# Designing a nanobody against a TonB C-terminal domain-containing protein

Our target was a TonB C-terminal domain-containing protein from Lentisphaerota.

Target sequence: MKKYIITFAFLLALSLQAETYKEFLARFIPNKEIALPRAKNPKIRLEKIENEKIENITVIFYKRDGSIEQEITATKATISDLGNGKAELLLFDALIVATDEKGQNRKTTANQMSFKYEYQPVIIH

Starting nanobody, numbered sequentially along the chain: QVQLVESVGGLVQPGDSLRLSCAASGPNFDDYSMAWFRQVPGKEREFVSHIFLSGGTNYADSVEGRFTISRDSAKRTVYLQMNTLAPEDTAAYYCAATNLGIVAPGKEEFYSSWGQGTLVTVSS

Predicted starting complex, target first:
Amino acid sequence: MKKYIITFAFLLALSLQAETYKEFLARFIPNKEIALPRAKNPKIRLEKIENEKIENITVIFYKRDGSIEQEITATKATISDLGNGKAELLLFDALIVATDEKGQNRKTTANQMSFKYEYQPVIIH
Amino acid sequence: QVQLVESVGGLVQPGDSLRLSCAASGPNFDDYSMAWFRQVPGKEREFVSHIFLSGGTNYADSVEGRFTISRDSAKRTVYLQMNTLAPEDTAAYYCAATNLGIVAPGKEEFYSSWGQGTLVTVSS
């Protein structure tokens, strides 16, 4: 019983290990669906990333039933390490397409949009 | 949430410069991105500038090239440097802040904290 408790706690600690910014950034692989850990949304696709500069990005939010709630696209974006285990994704001249409950698409634009993501969970004292 | 206090504005002449500051108090200042808005009496409040957590900036077309937003985290202060002031810049200026995970600058609903405003008058 004591061995299983120690083993279980060790496995749980491994599953909670925070990633570095470098490991987080390595998830941004061109022309593949990018899923962020501990999050169902968003899913991200991009055409190119070089020196934290991104070309042709799509950010998709899904409803519980798997249909698209919101799709955000931009030709240019940047990603930055904010410190404290957080990152900022900044999209330029974003096009936002959202589907309402009637199934109709609504298009809007935003000059810039930021998305904040915590790649290192809160440090517990 | 943070509390915001703008510096005293002023009365200036066309072509003058003025710097506004906004002091923030409260926890977690480093989680907040910051903005300036302005309002001419009888008109809707309009966006002036935003500074993102990464240091990126966004400006309204009417002020780009003349105004500069900046941030000093050690002093917990955001600044608006206003150069080449014109009578059209006369307004009450408001500091605003947000800690939301998704922000599109320029829409008031994204900002949860607001200063009380400070008047800038550019003589006509």

All the structures and binding effects you will meet here were predicted by computation, and none was measured at the bench.

## 1. F to W at position 52

We began in the nanobody's CDR2 with F to W at position 52, a substitution predicted to be strongly deleterious. In the starting design, F52 lay against L90, Q112 and S114, all on strands of the target. With tryptophan, the nanobody could no longer be placed on the target with confidence. The larger double ring may not have fitted that space, though without a reliable structure this was only an inference. The starting sequence remained the working design.

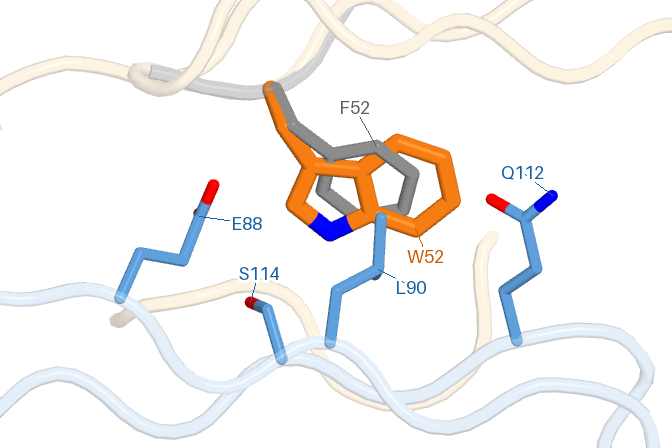
F to W at position 52, with the variant laid onto the earlier pose, showing the old side chain in gray, the new one in orange and target residues E88, L90, Q112 and S114 in blue. Here and below, any dashes link polar atoms that lie close in one sampled model; the text goes by what most predictions agree on, which may be fewer bonds.

## 2. V to Y at position 103

Next came CDR3, where V to Y at position 103 gave a much lower predicted affinity. V103 had been hydrogen bonded to the target's S114, backbone to backbone. Tyrosine preserved that bond and added packing against S114, but the whole nanobody shifted on the target. Making room for the ring may have cost more than the added contact returned, and we kept valine.

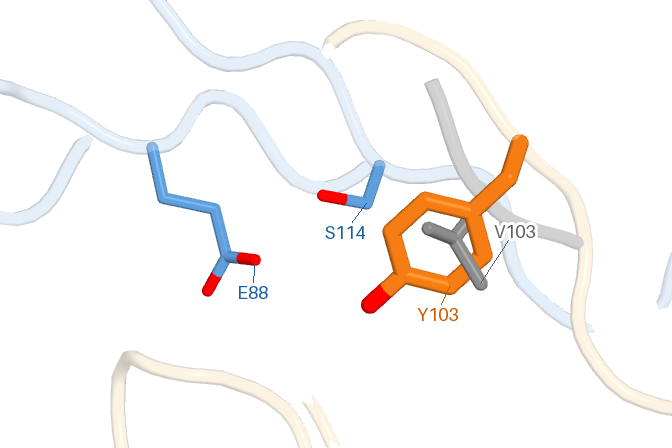
V to Y at position 103, shown with target residues E88 and S114.

## 3. G to F at position 101

Also in CDR3, G to F at position 101 was predicted to be neutral. The glycine's main chain had formed a hydrogen bond with that of the target's K116. Phenylalanine held on to this bond and laid its ring against target residues A39, F61, F115 and K116, while the nanobody's N58 picked up a hydrogen bond to Q112.

You might expect an aromatic ring among other aromatics to help, and the contacts did not explain why it brought no net gain. The working design stayed as it was.

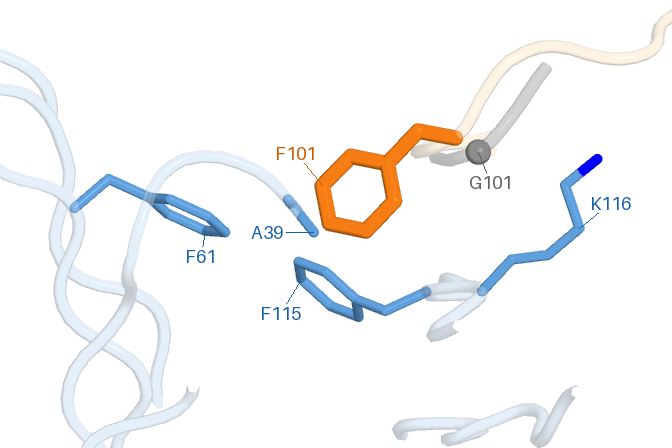
G to F at position 101, shown with target residues A39, F61, F115 and K116.

## 4. F to L at position 52

Back in CDR2, the design with F to L at position 52 scored far below the working design. Where phenylalanine had rested on the target's L90, Q112 and S114, leucine left us without a dependable model of the complex. Leucine is hydrophobic too, but it is smaller and lacks a flat face, which suggested that shape mattered here as well as hydrophobicity. F52 stayed.

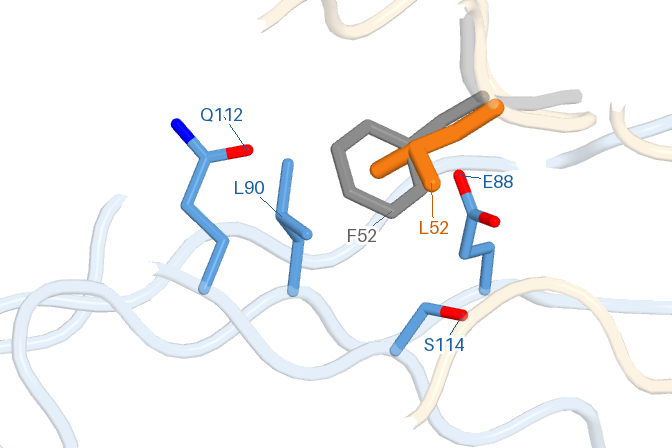
F to L at position 52, with the variant superimposed on the earlier pose beside target residues E88, L90, Q112 and S114.

## 5. V to L at position 103

V to L at position 103 was predicted to destabilize the complex severely. Valine had supported the main-chain hydrogen bond from CDR3 to the target's S114, whereas with leucine no trustworthy binding arrangement emerged.

Think about what leucine and tyrosine have in common. Both are larger than valine, and both lack the branch at the beta carbon that suits valine to an extended backbone. Either difference could have unsettled a segment pairing with a target strand, and valine was retained.

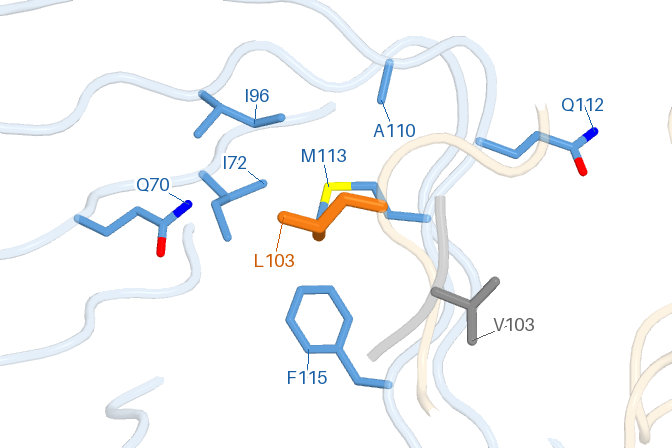
V to L at position 103, with the variant laid onto the earlier pose among target residues Q70, I72, I96, A110, Q112, M113 and F115.

## 6. G to S at position 101

For G to S at position 101, the predicted effect was positive. Serine made the same backbone-to-backbone hydrogen bond with the target's K116 that glycine had made, and it added no new contact, so the contacts did not account for the gain.

Replacing glycine can make a loop less floppy. Phenylalanine should have done that too, however, so that explanation would require its bulk to have carried an offsetting cost. The design with S101 became the working design.

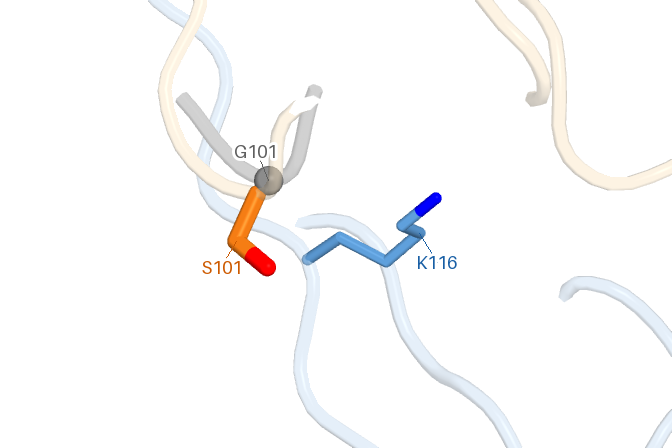
G to S at position 101, shown with target residue K116.

## 7. L to S at position 100

One residue earlier in CDR3, L to S at position 100 left the predicted affinity essentially unchanged. Leucine had only grazed the target's K116, and serine did likewise, while over in CDR2 the nanobody's L53 came to rest against K116. Since a hydrophobic side chain and a small polar one fared alike, this position probably contributed little through its side chain. We continued with L100.

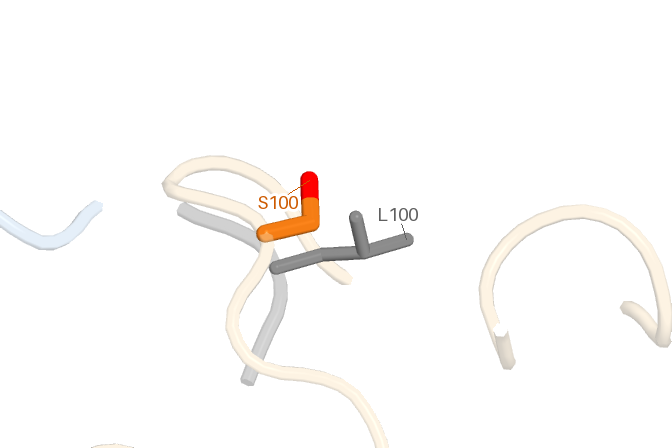
L to S at position 100, with no target residue near enough to be drawn.

## 8. F to A at position 52

The predicted effect of F to A at position 52 was strongly negative. Alanine removed the entire ring that had covered the target's L90, Q112 and S114, and the nanobody's position became uncertain. Had the ring been dispensable, trimming it to a methyl group should have mattered little. Its packing therefore seemed to help anchor CDR2, and the working design kept it.

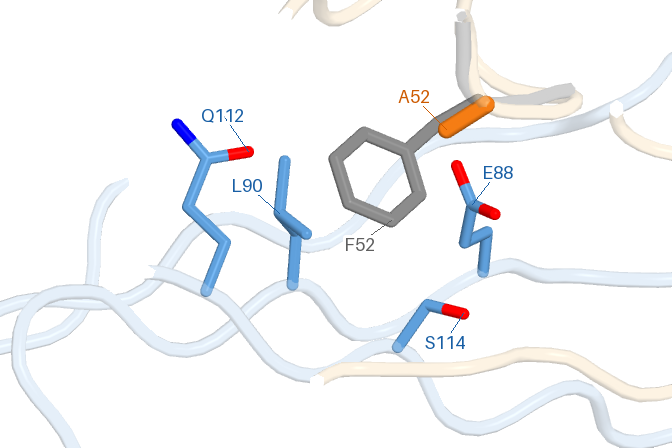
F to A at position 52, with the variant overlaid on the earlier pose next to target residues E88, L90, Q112 and S114.

## 9. N to D at position 58

Further along CDR2, N to D at position 58 was predicted to be beneficial. Asparagine had packed against the target's Q112. Aspartate maintained that contact and also engaged N111, in the adjoining target loop, through packing and a hydrogen bond. These side chains are nearly the same size, but a carboxylate is a stronger hydrogen-bond acceptor, which plausibly suited this polar patch.

The nanobody's L53 also settled against K116. We had seen that in design 7 with no benefit, so the interaction with N111 was the likelier explanation. D58 joined S101 in the working design.

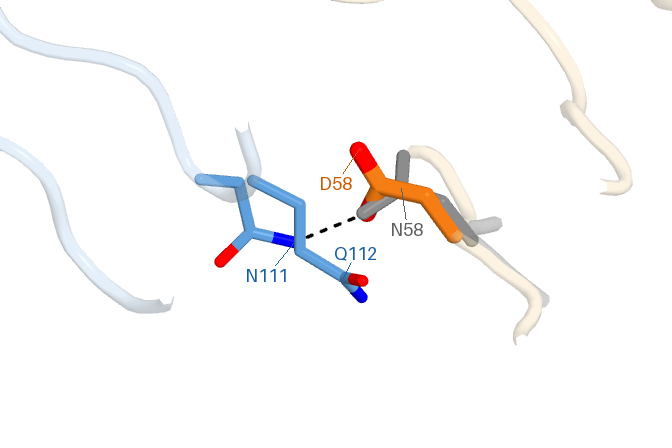
N to D at position 58, shown with target residues N111 and Q112.

## 10. K to R at position 107

In CDR3, the design with K to R at position 107 scored well below the working design, by a large margin. Neither lysine nor arginine had any lasting contact with the target, yet the nanobody moved to a different pose. The contacts at this position offered no explanation. Notice that the substitution preserved the positive charge and looked conservative on paper, which was no guarantee of a small predicted effect. We kept K107.

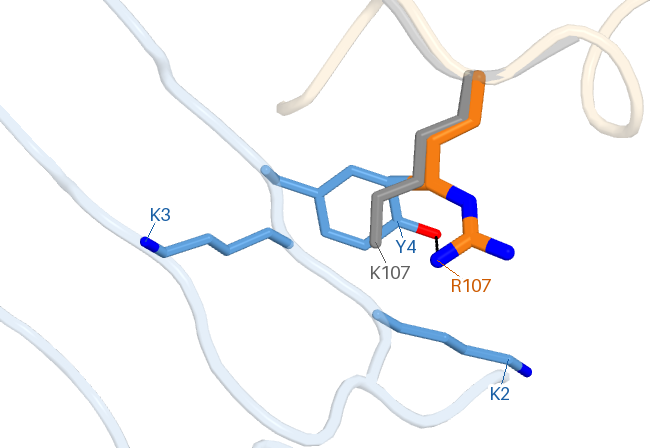
K to R at position 107, with the old binder laid onto the new pose and target residues K2, K3 and Y4 drawn.

## 11. S to W at position 54

With S to W at position 54, in CDR2, predicted affinity was far lower. S54 had sat against the target's E88 and hydrogen bonded to it through both backbone and side chain. The tryptophan design yielded no convincing structure of the complex. A small hydroxyl is a natural partner for a carboxylate at close range, and the bulky indole probably both removed that partnership and crowded the turn. Serine remained in place.

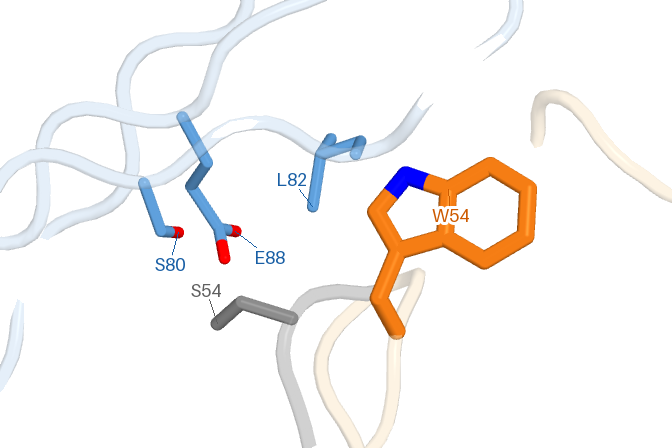
S to W at position 54, shown with target residues S80, L82 and E88.

## 12. F to N at position 52

F to N at position 52 was predicted to destabilize the complex greatly. The ring's contacts with the target's L90, Q112 and S114 gave way, once again, to a complex that could not be modelled reliably. An amide might have seemed a reasonable neighbor for glutamine and serine, but it offers little nonpolar surface to L90.

Larger, aliphatic, tiny and polar replacements had now all fared badly in the predictions. Together they suggested a close fit to phenylalanine's size and flat shape, and F52 was retained.

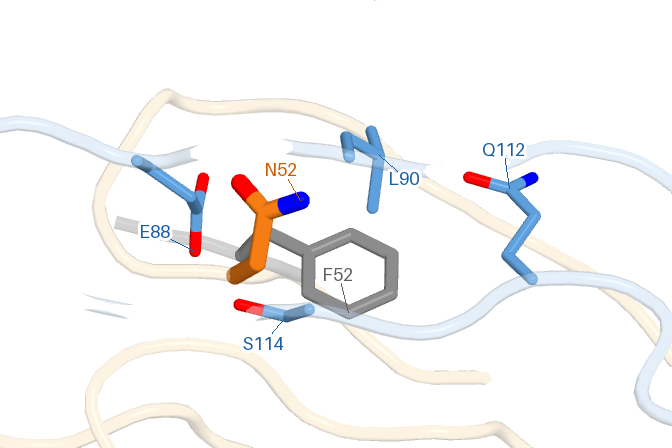
F to N at position 52, with the variant placed on the earlier pose alongside target residues E88, L90, Q112 and S114.

## 13. D to G at position 58

D to G at position 58 was predicted to be highly deleterious. Aspartate had hydrogen bonded to the target's N111 and packed against N111 and Q112, but with glycine the nanobody found no well-defined pose.

Recall that asparagine had supported a pose without that hydrogen bond. The damage therefore probably went beyond the bond itself, perhaps to the lost packing on Q112 or to a more flexible backbone. D58 stayed in the working design.

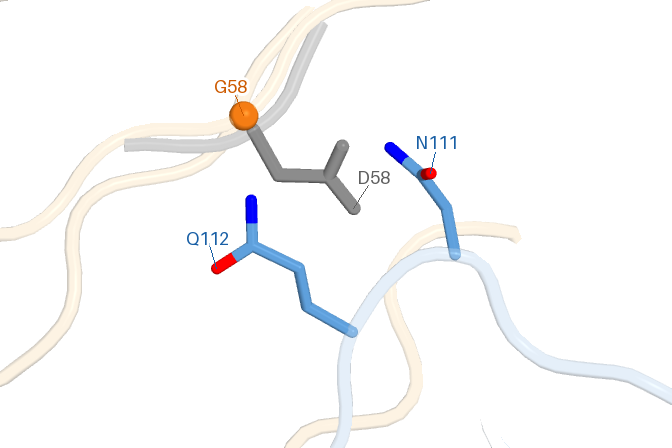
D to G at position 58, with the variant laid onto the earlier pose near target residues N111 and Q112.

## 14. L to G at position 53

Still in CDR2, L to G at position 53 had a large negative predicted effect. Leucine had packed against the target's L82 and K116, whereas glycine only brushed L82 and E88. Over in CDR3, the backbone hydrogen bond between N99 and the target's K116 disappeared as well.

A leucine can bury nonpolar surface against both another leucine and the hydrocarbon stem of a lysine. Removing it apparently loosened the neighboring interface too, and we kept L53.

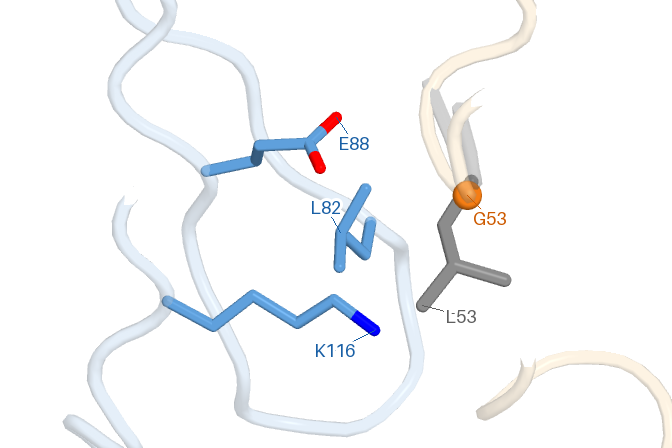
L to G at position 53, shown with target residues L82, E88 and K116.

## 15. A to I at position 104

In CDR3, A to I at position 104 was predicted to stabilize the complex. Alanine had only just reached the target's A110, Q112 and M113. Isoleucine packed against M113, and the nanobody's L53 gained a backbone hydrogen bond to E88. The longer hydrophobic side chain probably filled space beside the methionine that alanine had left open, and its beta branch may have suited this stretch of CDR3. I104 was carried into the working design.

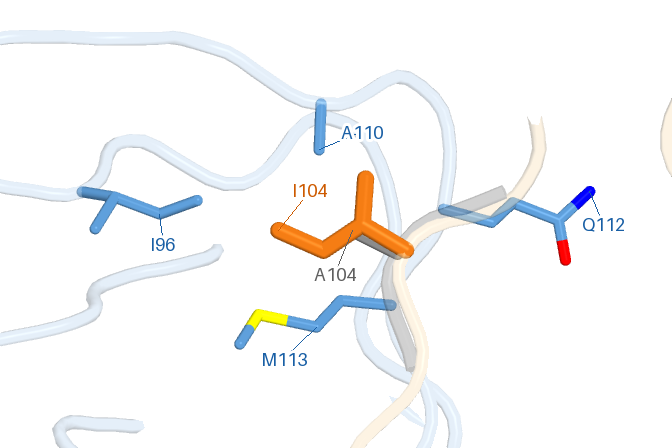
A to I at position 104, shown with target residues I96, A110, Q112 and M113.

## What the target wanted from a binder

Design 15 was the best overall, combining N to D at position 58, G to S at position 101 and A to I at position 104. Its predicted affinity was far higher than that of the starting nanobody, and its interface was modelled with confidence.

Final sequence: QVQLVESVGGLVQPGDSLRLSCAASGPNFDDYSMAWFRQVPGKEREFVSHIFLSGGTDYADSVEGRFTISRDSAKRTVYLQMNTLAPEDTAAYYCAATNLSIVIPGKEEFYSSWGQGTLVTVSS

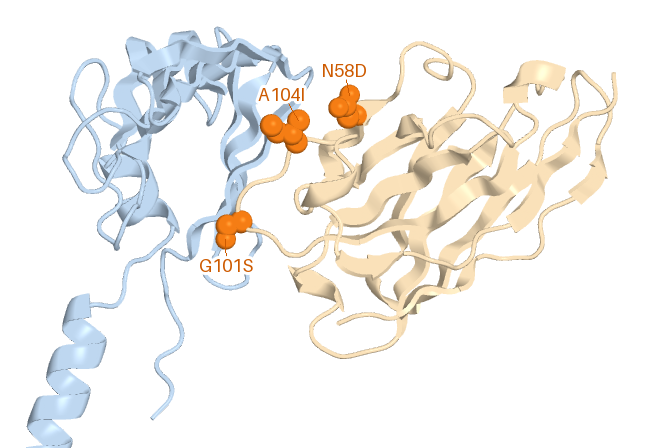
The whole final complex, with the target in pale blue, the nanobody in pale orange and the side chains that differ from the start as orange spheres.

So what did the predictions favor? Much of the interface ran along the target's strand from Q112 to K116. CDR3 paired with it through the backbones of S101 and V103, which bonded to the target's K116 and S114, and it placed I104 against M113. The preferred side chains were a small serine at 101, a compact valine at 103 and a larger hydrophobic isoleucine at 104.

In CDR2, the predictions favored phenylalanine at 52 over the target's L90, Q112 and S114, and a hydrophobic leucine at 53 against L82 and K116. They also favored a small hydroxyl at 54 for E88 and aspartate at 58 for N111 and Q112.

Other contacts were present in the final model but were never tested by substitution. The nanobody's D31 in CDR1 formed a salt bridge with the target's K86, and I102 packed against F61 and F115. Backbone hydrogen bonds linked D31 and N99 to the target's K116, and T57 to its Q112.

The predictions argued against every replacement tried for F52, against glycine at 53 or 58, and against tryptophan at 54, leucine or tyrosine at 103 and arginine at 107. Extra contacts from an aromatic ring at 101 brought no predicted advantage. Added bulk was favored at 104, where a small side chain had fallen short of a hydrophobic partner on the target.